Engineer: The target is a glycosyl transferase family 1 domain-containing protein from an Acidobacteriota bacterium, possibly a single domain of it: MGRRGSRRTFRVVETALPRLLTTWPDLQLVLVGSGDDRAWLEDFAQKNGVERHVHFLSGLSNAELAACYRACEIFALPSRGEGFGLVYLEAMACGKPVIGGSHGGAPELIQDGVTGYLVPHGDPIQLATAIRTLLADPQHGRAMGARGRQTVDHEYRFQNFVKALKKILRDQCES

The starting design is a 76-residue minibinder: MSIAAKYIFLKVLKKEAKDGNEEILEKIWEMIEEAEEAAEESPEAADEVLSEAFRWLLENSKHPEYKKYLGLKPNQ

A model of the two together, with the target as the first chain:
């Protein structure tokens, strides 16, 4: 499942879907966003015969977005630039395995192979590989999501948060 | 203060530090020390000081685009 991001990112995620369906025929892709690229995405789904597995949601309230995070098994947004990467933090806080882009905000939040996967932007093959790894071993995916939630909960406890703030300030003072 | 707000606090502070905005950094250091002192009284007092520091940082950042985070909600 993805959340609003780069319009080309949704194309990469959708491009990975047809091959995954040969092994996991009940897989569902939920795309959450403004729908700006919807025509392309719908055309791709129809041409590849996967339209029954692709769902477009827009205009969601915060409660509806939270429900989407809780309902998903995998959160994937392998984008080049996601502002500060809040979407990854939201998915990790829900205990979900995350797949982010190897650039931008995702590497600051995701420890590759431990709390999620980092894949290159625009690479549906590596994205599909990461998704396949999680689908083939659901317990591994749940454990990865649990480690992500634990990491976020631990790092943002008061003492650790203050320590991180002071480290930023000290590093500048010593330069 | 929500986990999302804390994440943004760290990111904005890193940007101000990278930009060399020493007056901002000095003020935030002072407020962090106030929060540590408040923690001796209660966790709630410390959290209130940190929340005030975050609001001050967003309001005084040289990057006006960060002001959008003044409305962050704890619904994560």
């Amino acid at each position: 499942m993805g959340r609003r991001g780069s319009r080309r990112t949704f194309r990469v995620v959708e491009t990975a879907l047809p091959r995954l369906l040969t092994t996991w025929p009940d897989l569902q892709l939920v795309l959450v966003g403004s729908g700006d690229d919807r025509a392309w995405l719908e055309d791709f789904a129809q041409k590849n015969g996967v339209e029954r597995h692709v769902h477009f949601l827009s205009g969601l309230s915060n409660a509806e977005l939270a429900a989407c995070y809780r309902a998903c098994e995998i959160f994937a947004l392998p984008s080049r630039g996601e502002g500060f990467g809040l979407v990854y933090l939201e998915a990790m806080a829900c205990g979900k395995p995350v797949i982010g882009g190897s650039h931008g905000g995702a590497p600051e939040l995701i420890q590759d192979g431990v709390t999620g996967y980092l894949v290159p932007h625009g690479d549906p093959i590596q994205l599909a590989t990461a998704i396949r790894t999680l689908l083939a071993d659901p317990q591994h995916g749940r454990a990865m999501g649990a480690r992500g939630r634990q990491t976020v909960d631990h790092e943002y406890r008061f003492q650790n948060f203050v320590k991180a703030l002071k480290k930023i300030l000290r590093d500048q003072c010593e330069s | 203060m929500s986990i999302a707000a804390k994440y943004i606090f760290l990111k904005v502070l890193k940007k101000e530090a990278k930009d060399g905005n020493e007056e901002i950094l000095e003020k935030i250091w002072e407020m962090i020390e106030e929060a540590e002192e408040a923690a001796e009284e209660s966790p709630e007092a410390a959290d209130e000081v940190l929340s005030e520091a975050f609001r001050w940082l967003l309001e005084n950042s040289k990057h006006p685009e960060y002001k959008k985070y003044l409305g962050l909600k704890p619904n994560q």

What does the site look like?

Analyst: Structures and outcomes alike come from a model's prediction of each variant's interface, not from measurement. The target offers two adjoining, mostly hydrophobic patches. One holds F84, L86, L89, L109 and Y156, with acidic E108 alongside. The other runs through F158, F161, V162, L165, I168 and L169, with basic K166 alongside. The binder's first helix spans both, its second and third helices cover the latter, and its fourth reaches target F84.

Engineer: With the starting design as our template, what does Y7R+W29E do?

Analyst: The calculation favors it. In the binder's first helix, R7 keeps the tyrosine's hydrogen bond to the target's F84 backbone and most of its packing, while adding a salt bridge to target E108. Arginine plausibly suits this spot because its long stem can lie against leucines while its tip reaches the acid. In the second helix, E29 keeps target L169 but gives up the tryptophan's contacts with K166 and R170. Neither mutation can take sole credit, and both enter the template.

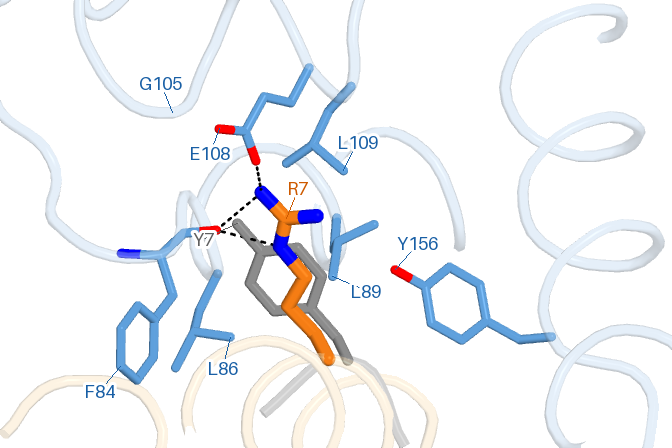
Y7R, with the old side chain gray, the new one orange and target residues blue, including F84, L86, E108 and Y156. Throughout, dashed lines are the polar contacts of just the one model drawn; the text counts only contacts that most of the models share.

Engineer: How does K18N+E22K compare with that template?

Analyst: It comes out about level, so the template stays. These binder positions, in the first and second helices, have no steady target contact before or after, which may explain why their charges matter little. Binder A17 loses its contact with target Q172 at no evident cost.

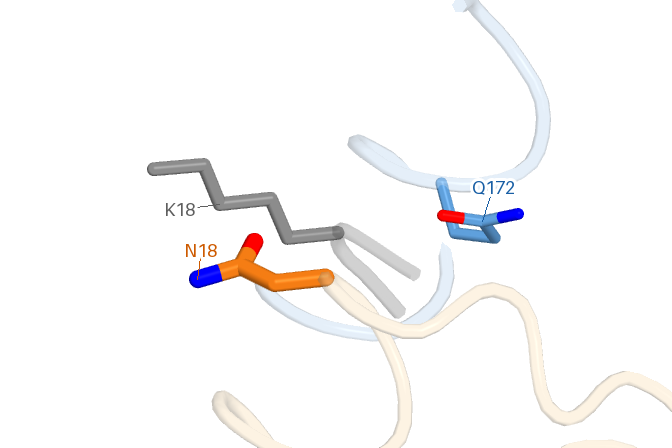
The binder's K18N mutation, shown with target Q172.

Engineer: What about K6E+E29D?

Analyst: This candidate is strongly disfavored. Binder K6, in the first helix, hydrogen-bonds to the backbone of target Y156 and lies against Y156 and F161. Glutamate keeps F161 and pairs with target R157, but loses Y156. The pose shifts: binder M1 gains a backbone hydrogen bond to R157, while binder I3 leaves target L89, V152 and Y156. D29 still meets target L169, so position 6 looks the likelier cause, and the new polar contacts apparently cannot repay the losses.

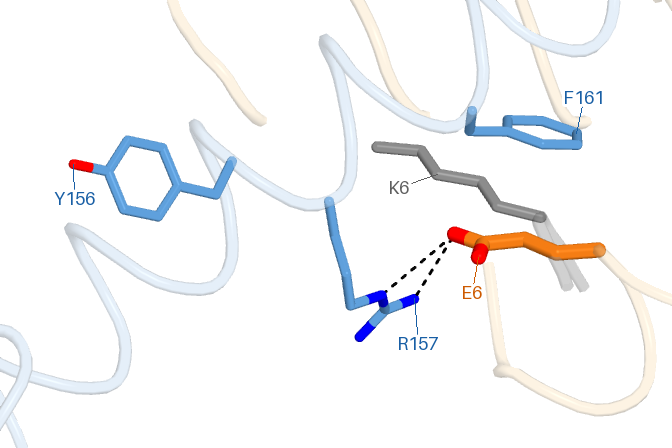
K6E beside target Y156, R157 and F161.

Engineer: And R7F+L25N?

Analyst: The calculation comes down heavily against it. Phenylalanine at binder position 7 still touches target F84, L86 and L89, but loses L109 and Y156, and its ring can supply neither the hydrogen bond nor the salt bridge. N25, in the second helix, retains contact with target L169. Hydrophobic bulk alone seems insufficient at position 7, though the more polar residue at 25 may contribute.

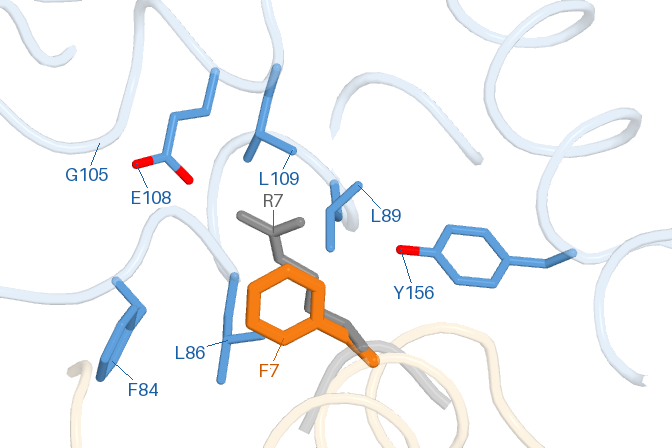
R7F among target F84, L86, L89, E108, L109 and Y156.

Engineer: What happens with K6A+R7Y?

Analyst: It is disfavored by a wide margin. Binder A6 still touches target Y156 and F161 but lacks lysine's hydrogen bond. The restored Y7 sits among the target's leucines with no salt bridge and, this time, no bond to the F84 backbone. Binder I8, K11 and Y69 also lose F84. That suggests the polar links at 6 and 7 help seat the surrounding residues.

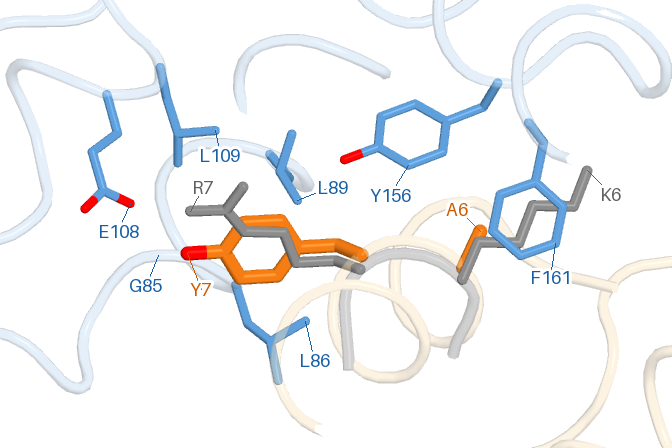
R7Y and K6A with target residues including L86, E108, Y156 and F161.

Engineer: How does E22Q+P74L fare?

Analyst: The calculation is essentially indifferent, and neither mutation is kept. Binder Q22 only grazes target Q172, and position 74, in a loop near the binder's end, makes no lasting contact as proline or leucine.

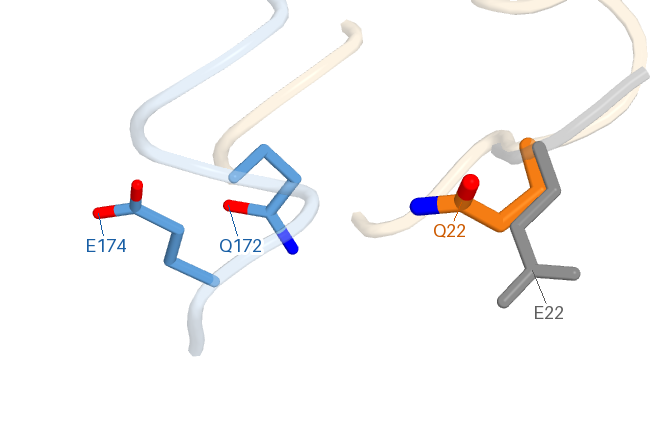
E22Q shown with target Q172 and E174.

Engineer: What comes of L25I+P74S?

Analyst: There is no appreciable change, so the template stands. Isoleucine at binder position 25 rests against target L169 as leucine does, a reasonable result for hydrophobic side chains of equal size. Serine at 74 finds no steady partner on the target.

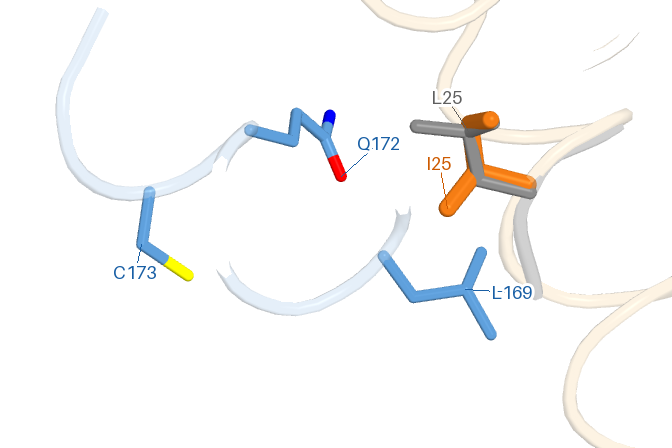
L25I alongside target L169, Q172 and C173.

Engineer: And the candidate M1F+R7E?

Analyst: It is sharply disfavored, and the model cannot place the binder reliably, so the new contacts are unknown. In the template, M1 at the binder's tip touches target F161, and R7 pairs with target E108. Glutamate would put a negative charge near that acid. Repulsion is a reasonable inference, although an effect of M1F cannot be excluded.

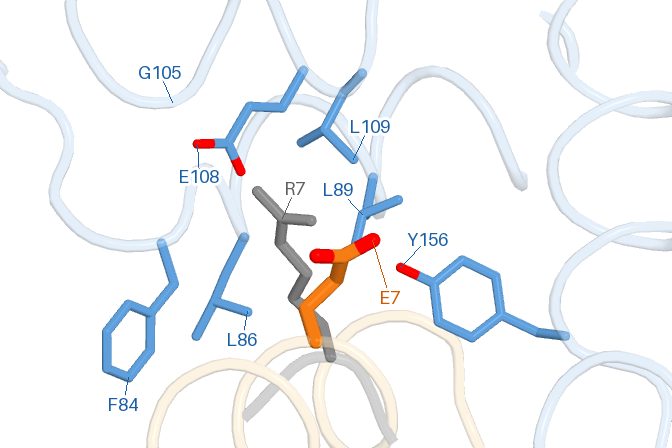
R7E overlaid on the template's pose, with target residues including F84, L89, E108 and Y156.

Engineer: Where does L10V+L50F land?

Analyst: The calculation disfavors it. Binder L10, in the first helix, reaches target F161, A164, L165 and I168, whereas the shorter valine reaches only F161. In the third helix, F50 keeps target F158 and F161 and adds V162 and L165. Elsewhere, binder R7 gains a hydrogen bond to target Y156, while binder A17 and I32 lose target Q172 and K166, respectively. Lost reach at 10 or crowding at 50 could be responsible.

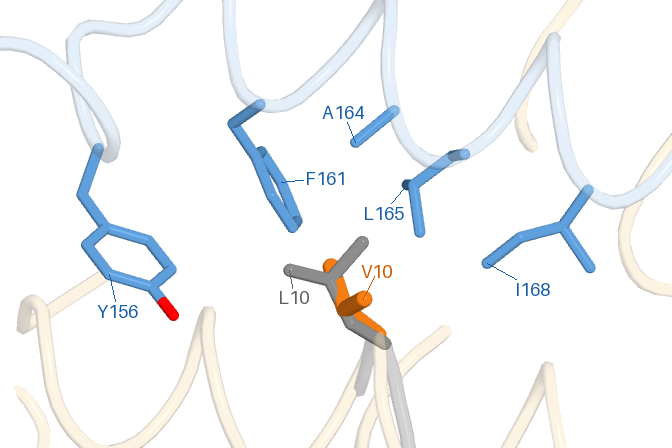
L10V with target Y156, F161, A164, L165 and I168.

Engineer: What does I8W+P74E do?

Analyst: That pair is heavily disfavored. Binder I8, in the first helix, lies against target F84 and L86, but tryptophan keeps only L86. Target F84 also loses its hydrogen bond from binder R7 and its packing with binder K11 and Y69. Position 74 still has no steady contact, so the likely explanation is that the large ring disturbs the fit around F84.

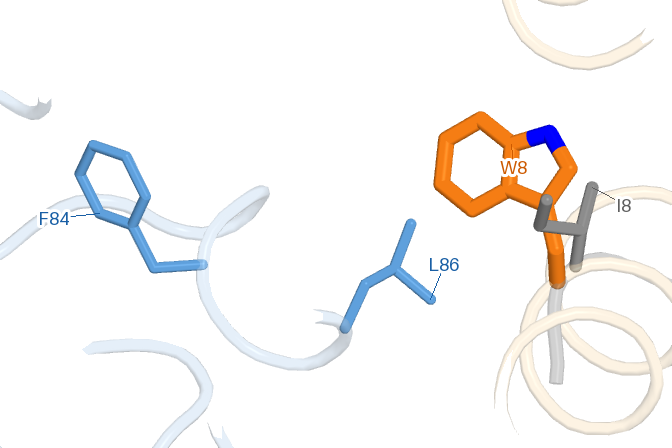
I8W next to target F84 and L86.

Engineer: How about K6H+L25F?

Analyst: The calculation strongly disfavors it and yields no dependable arrangement of the complex. Histidine is shorter than lysine and usually uncharged, so it may fail to reproduce the bond from binder K6 to the target's Y156 backbone. Phenylalanine also adds bulk where binder L25 meets target L169, and the two effects cannot be separated.

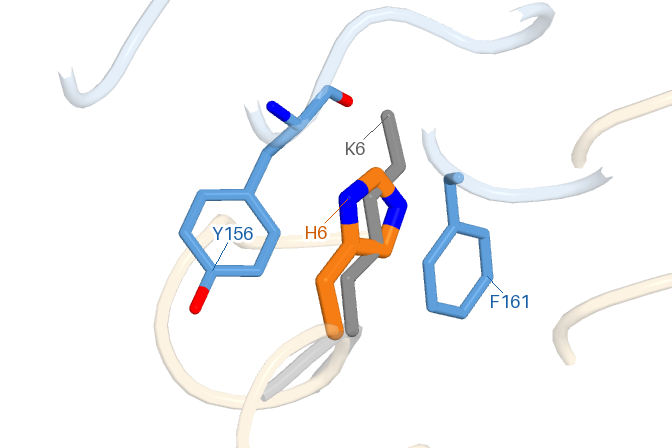
K6H shown with target Y156 and F161.

Engineer: What is the result for V12A+P74K?

Analyst: It is disfavored. Binder V12, in the first helix, is part of the cluster around target F84, and the smaller alanine loses that contact. K74, like the proline, has no stable contact. This points to the value of even a small hydrophobic side chain beside F84, without isolating it.

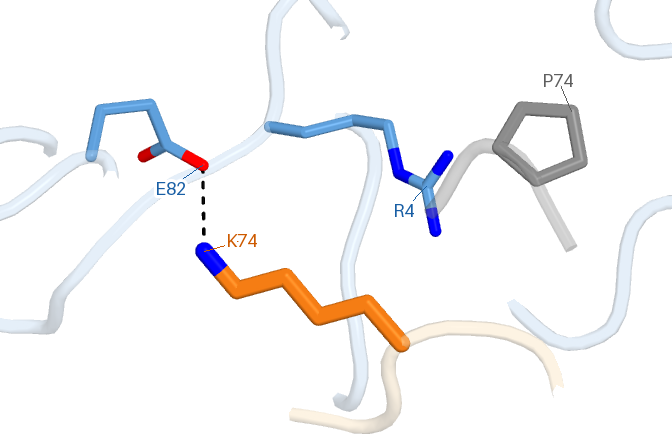
P74K with target R4 and E82, the old binder overlaid on the new pose.

Engineer: And K6F+R7V?

Analyst: This one is strongly disfavored, with a placement too uncertain to read contacts from. Neither new side chain can donate the hydrogen bonds that binder K6 and R7 make to the target backbone at Y156 and F84, and valine cannot pair with target E108. Hydrophobic as the site is, it appears to need polar tips here.

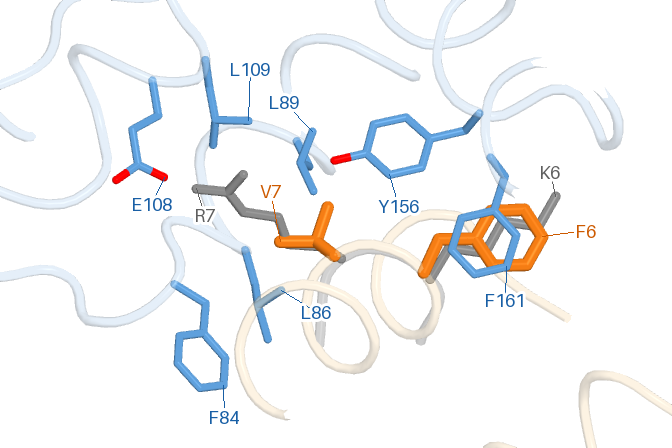
R7V and K6F overlaid on the template's pose, with target residues including F84, E108, Y156 and F161.

Engineer: How does E36Y+Y66M turn out?

Analyst: The calculation favors the template over it. Binder E36, in the second helix, touches target V162 and forms a salt bridge with K166. Tyrosine lies against target F158, V162 and K166 but has no charge, and binder E33 takes up a bridge to K166 instead. In the fourth helix, M66 keeps the contact with target F84. With such compensation, the contacts do not clearly explain the decline.

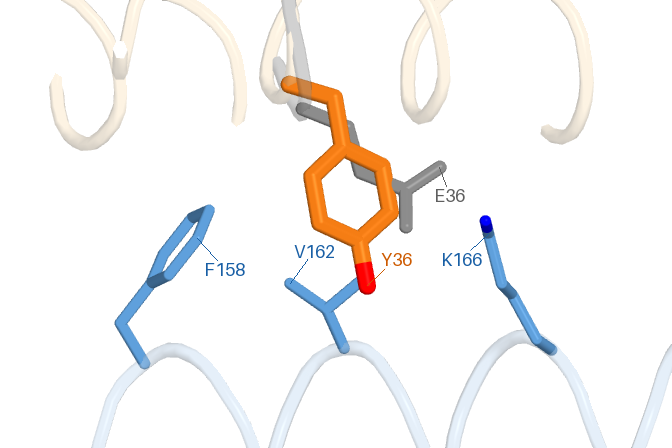
E36Y beside target F158, V162 and K166.

Engineer: What about K6W+E29V?

Analyst: It is disfavored by a large margin, and no trustworthy pose emerges. A broad, rigid tryptophan may not fit where the binder's slender K6 reaches past target F161 to the Y156 backbone. Valine, a modest helix former, replaces binder E29 beside target L169, and its share is unknown.

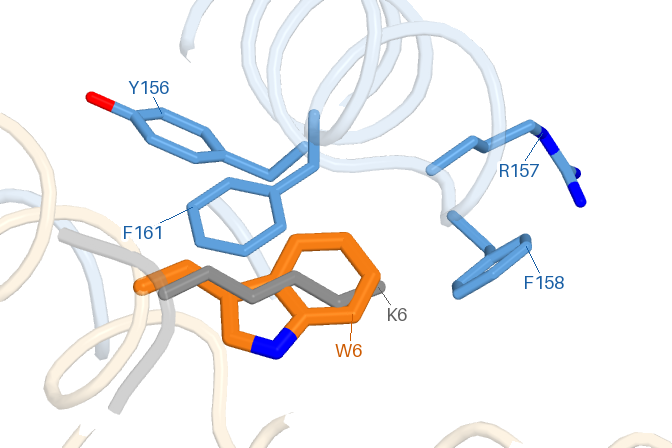
K6W with target Y156, R157, F158 and F161.

Engineer: What happens with F9N+I32F?

Analyst: The calculation weighs heavily against this candidate and leaves its position unresolved. In the template, F9 in the first helix covers target F161 and L165, while I32 in the second meets target L165 and K166. Asparagine takes away a broad hydrophobic face, and phenylalanine at 32 may crowd its neighbors. Either could spoil the packing over L165.

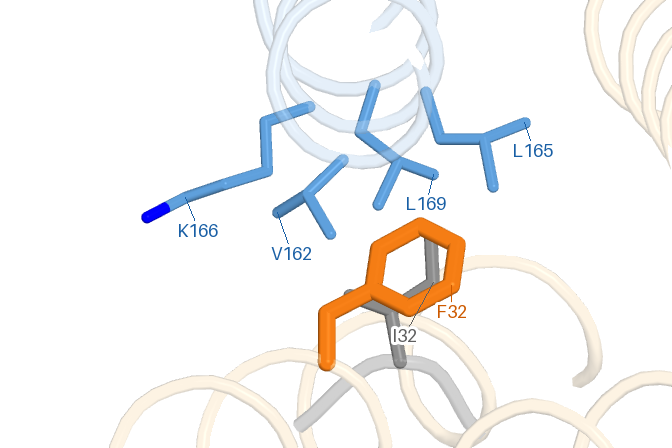
I32F among target V162, L165, K166 and L169.

Engineer: And A46M+L50K?

Analyst: It is strongly disfavored, with no reliable geometry to inspect. Both positions lie in the binder's third helix, where A46 touches target F158 and L50 touches F158 and F161. Methionine may be too large for alanine's space, and lysine would probably bury a charge in a hydrophobic patch.

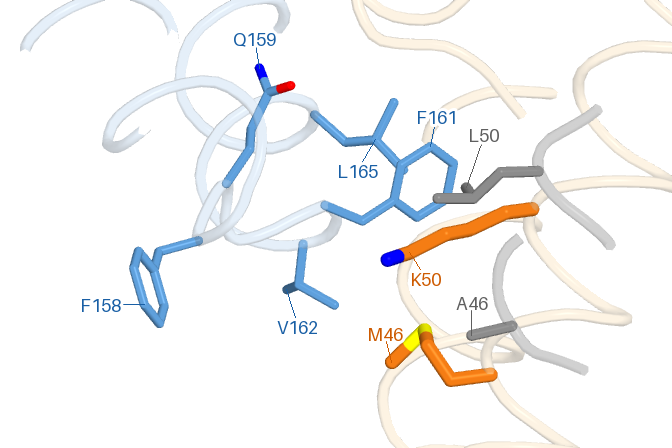
L50K and A46M with target residues including F158, F161, V162 and L165.

Engineer: How does L10Q+E29P fare?

Analyst: It is favored by the calculation, and both mutations join the template. Binder Q10 keeps target F161 and I168, gives up A164 and L165, and adds a hydrogen bond to Y156. Unlike valine, glutamine offers both length and a polar tip, which may suit this position. P29 keeps target L169, while binder L25 loses it. Proline often strains a helix, and the contacts do not reveal whether it helps here, so the gain belongs to the pair.

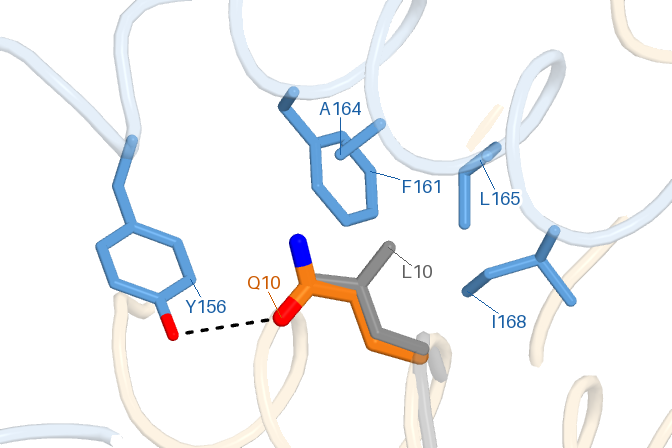
L10Q among target Y156, F161, A164, L165 and I168.

Engineer: Which design comes out best overall?

Analyst: It is the starting design with Y7R+L10Q+W29P, strongly favored over the start and with a confidently predicted interface: MSIAAKRIFQKVLKKEAKDGNEEILEKIPEMIEEAEEAAEESPEAADEVLSEAFRWLLENSKHPEYKKYLGLKPNQ

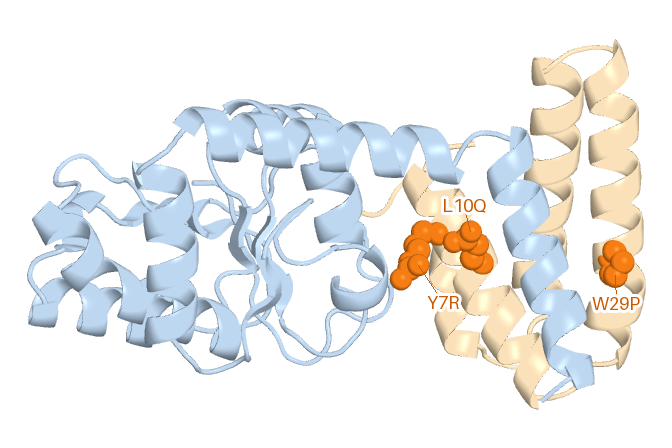
The whole final complex, with the target pale blue, the binder pale orange and side chains that differ from the start as orange spheres.

Engineer: So what does this target want from a binder?

Analyst: The predictions favor a first helix carrying long side chains that pack along their stems and bond at their tips. Binder K6 reaches the target's Y156 backbone, R7 reaches the F84 backbone and E108, Q10 bonds to Y156, and K11 also pairs with E108.

Around these, they favor closely fitted hydrophobic residues: binder I8, V12, Y66 and Y69 around target F84, binder I3 against target L89 and V152, binder F9, L13 and I32 over target L165, and binder A46 and L50 against target F158. Binder E36 supplies an acid opposite target K166. The substitutions at binder 18 and 22, isoleucine at 25, and leucine or serine at 74 make little predicted difference.

The disfavored candidates suggest avoiding replacement of binder K6 or R7, extra bulk at 8, smaller side chains at 9, 10 or 12, and charge at 50. Because every candidate changes two residues together, these single-position preferences remain inferences about predicted binding.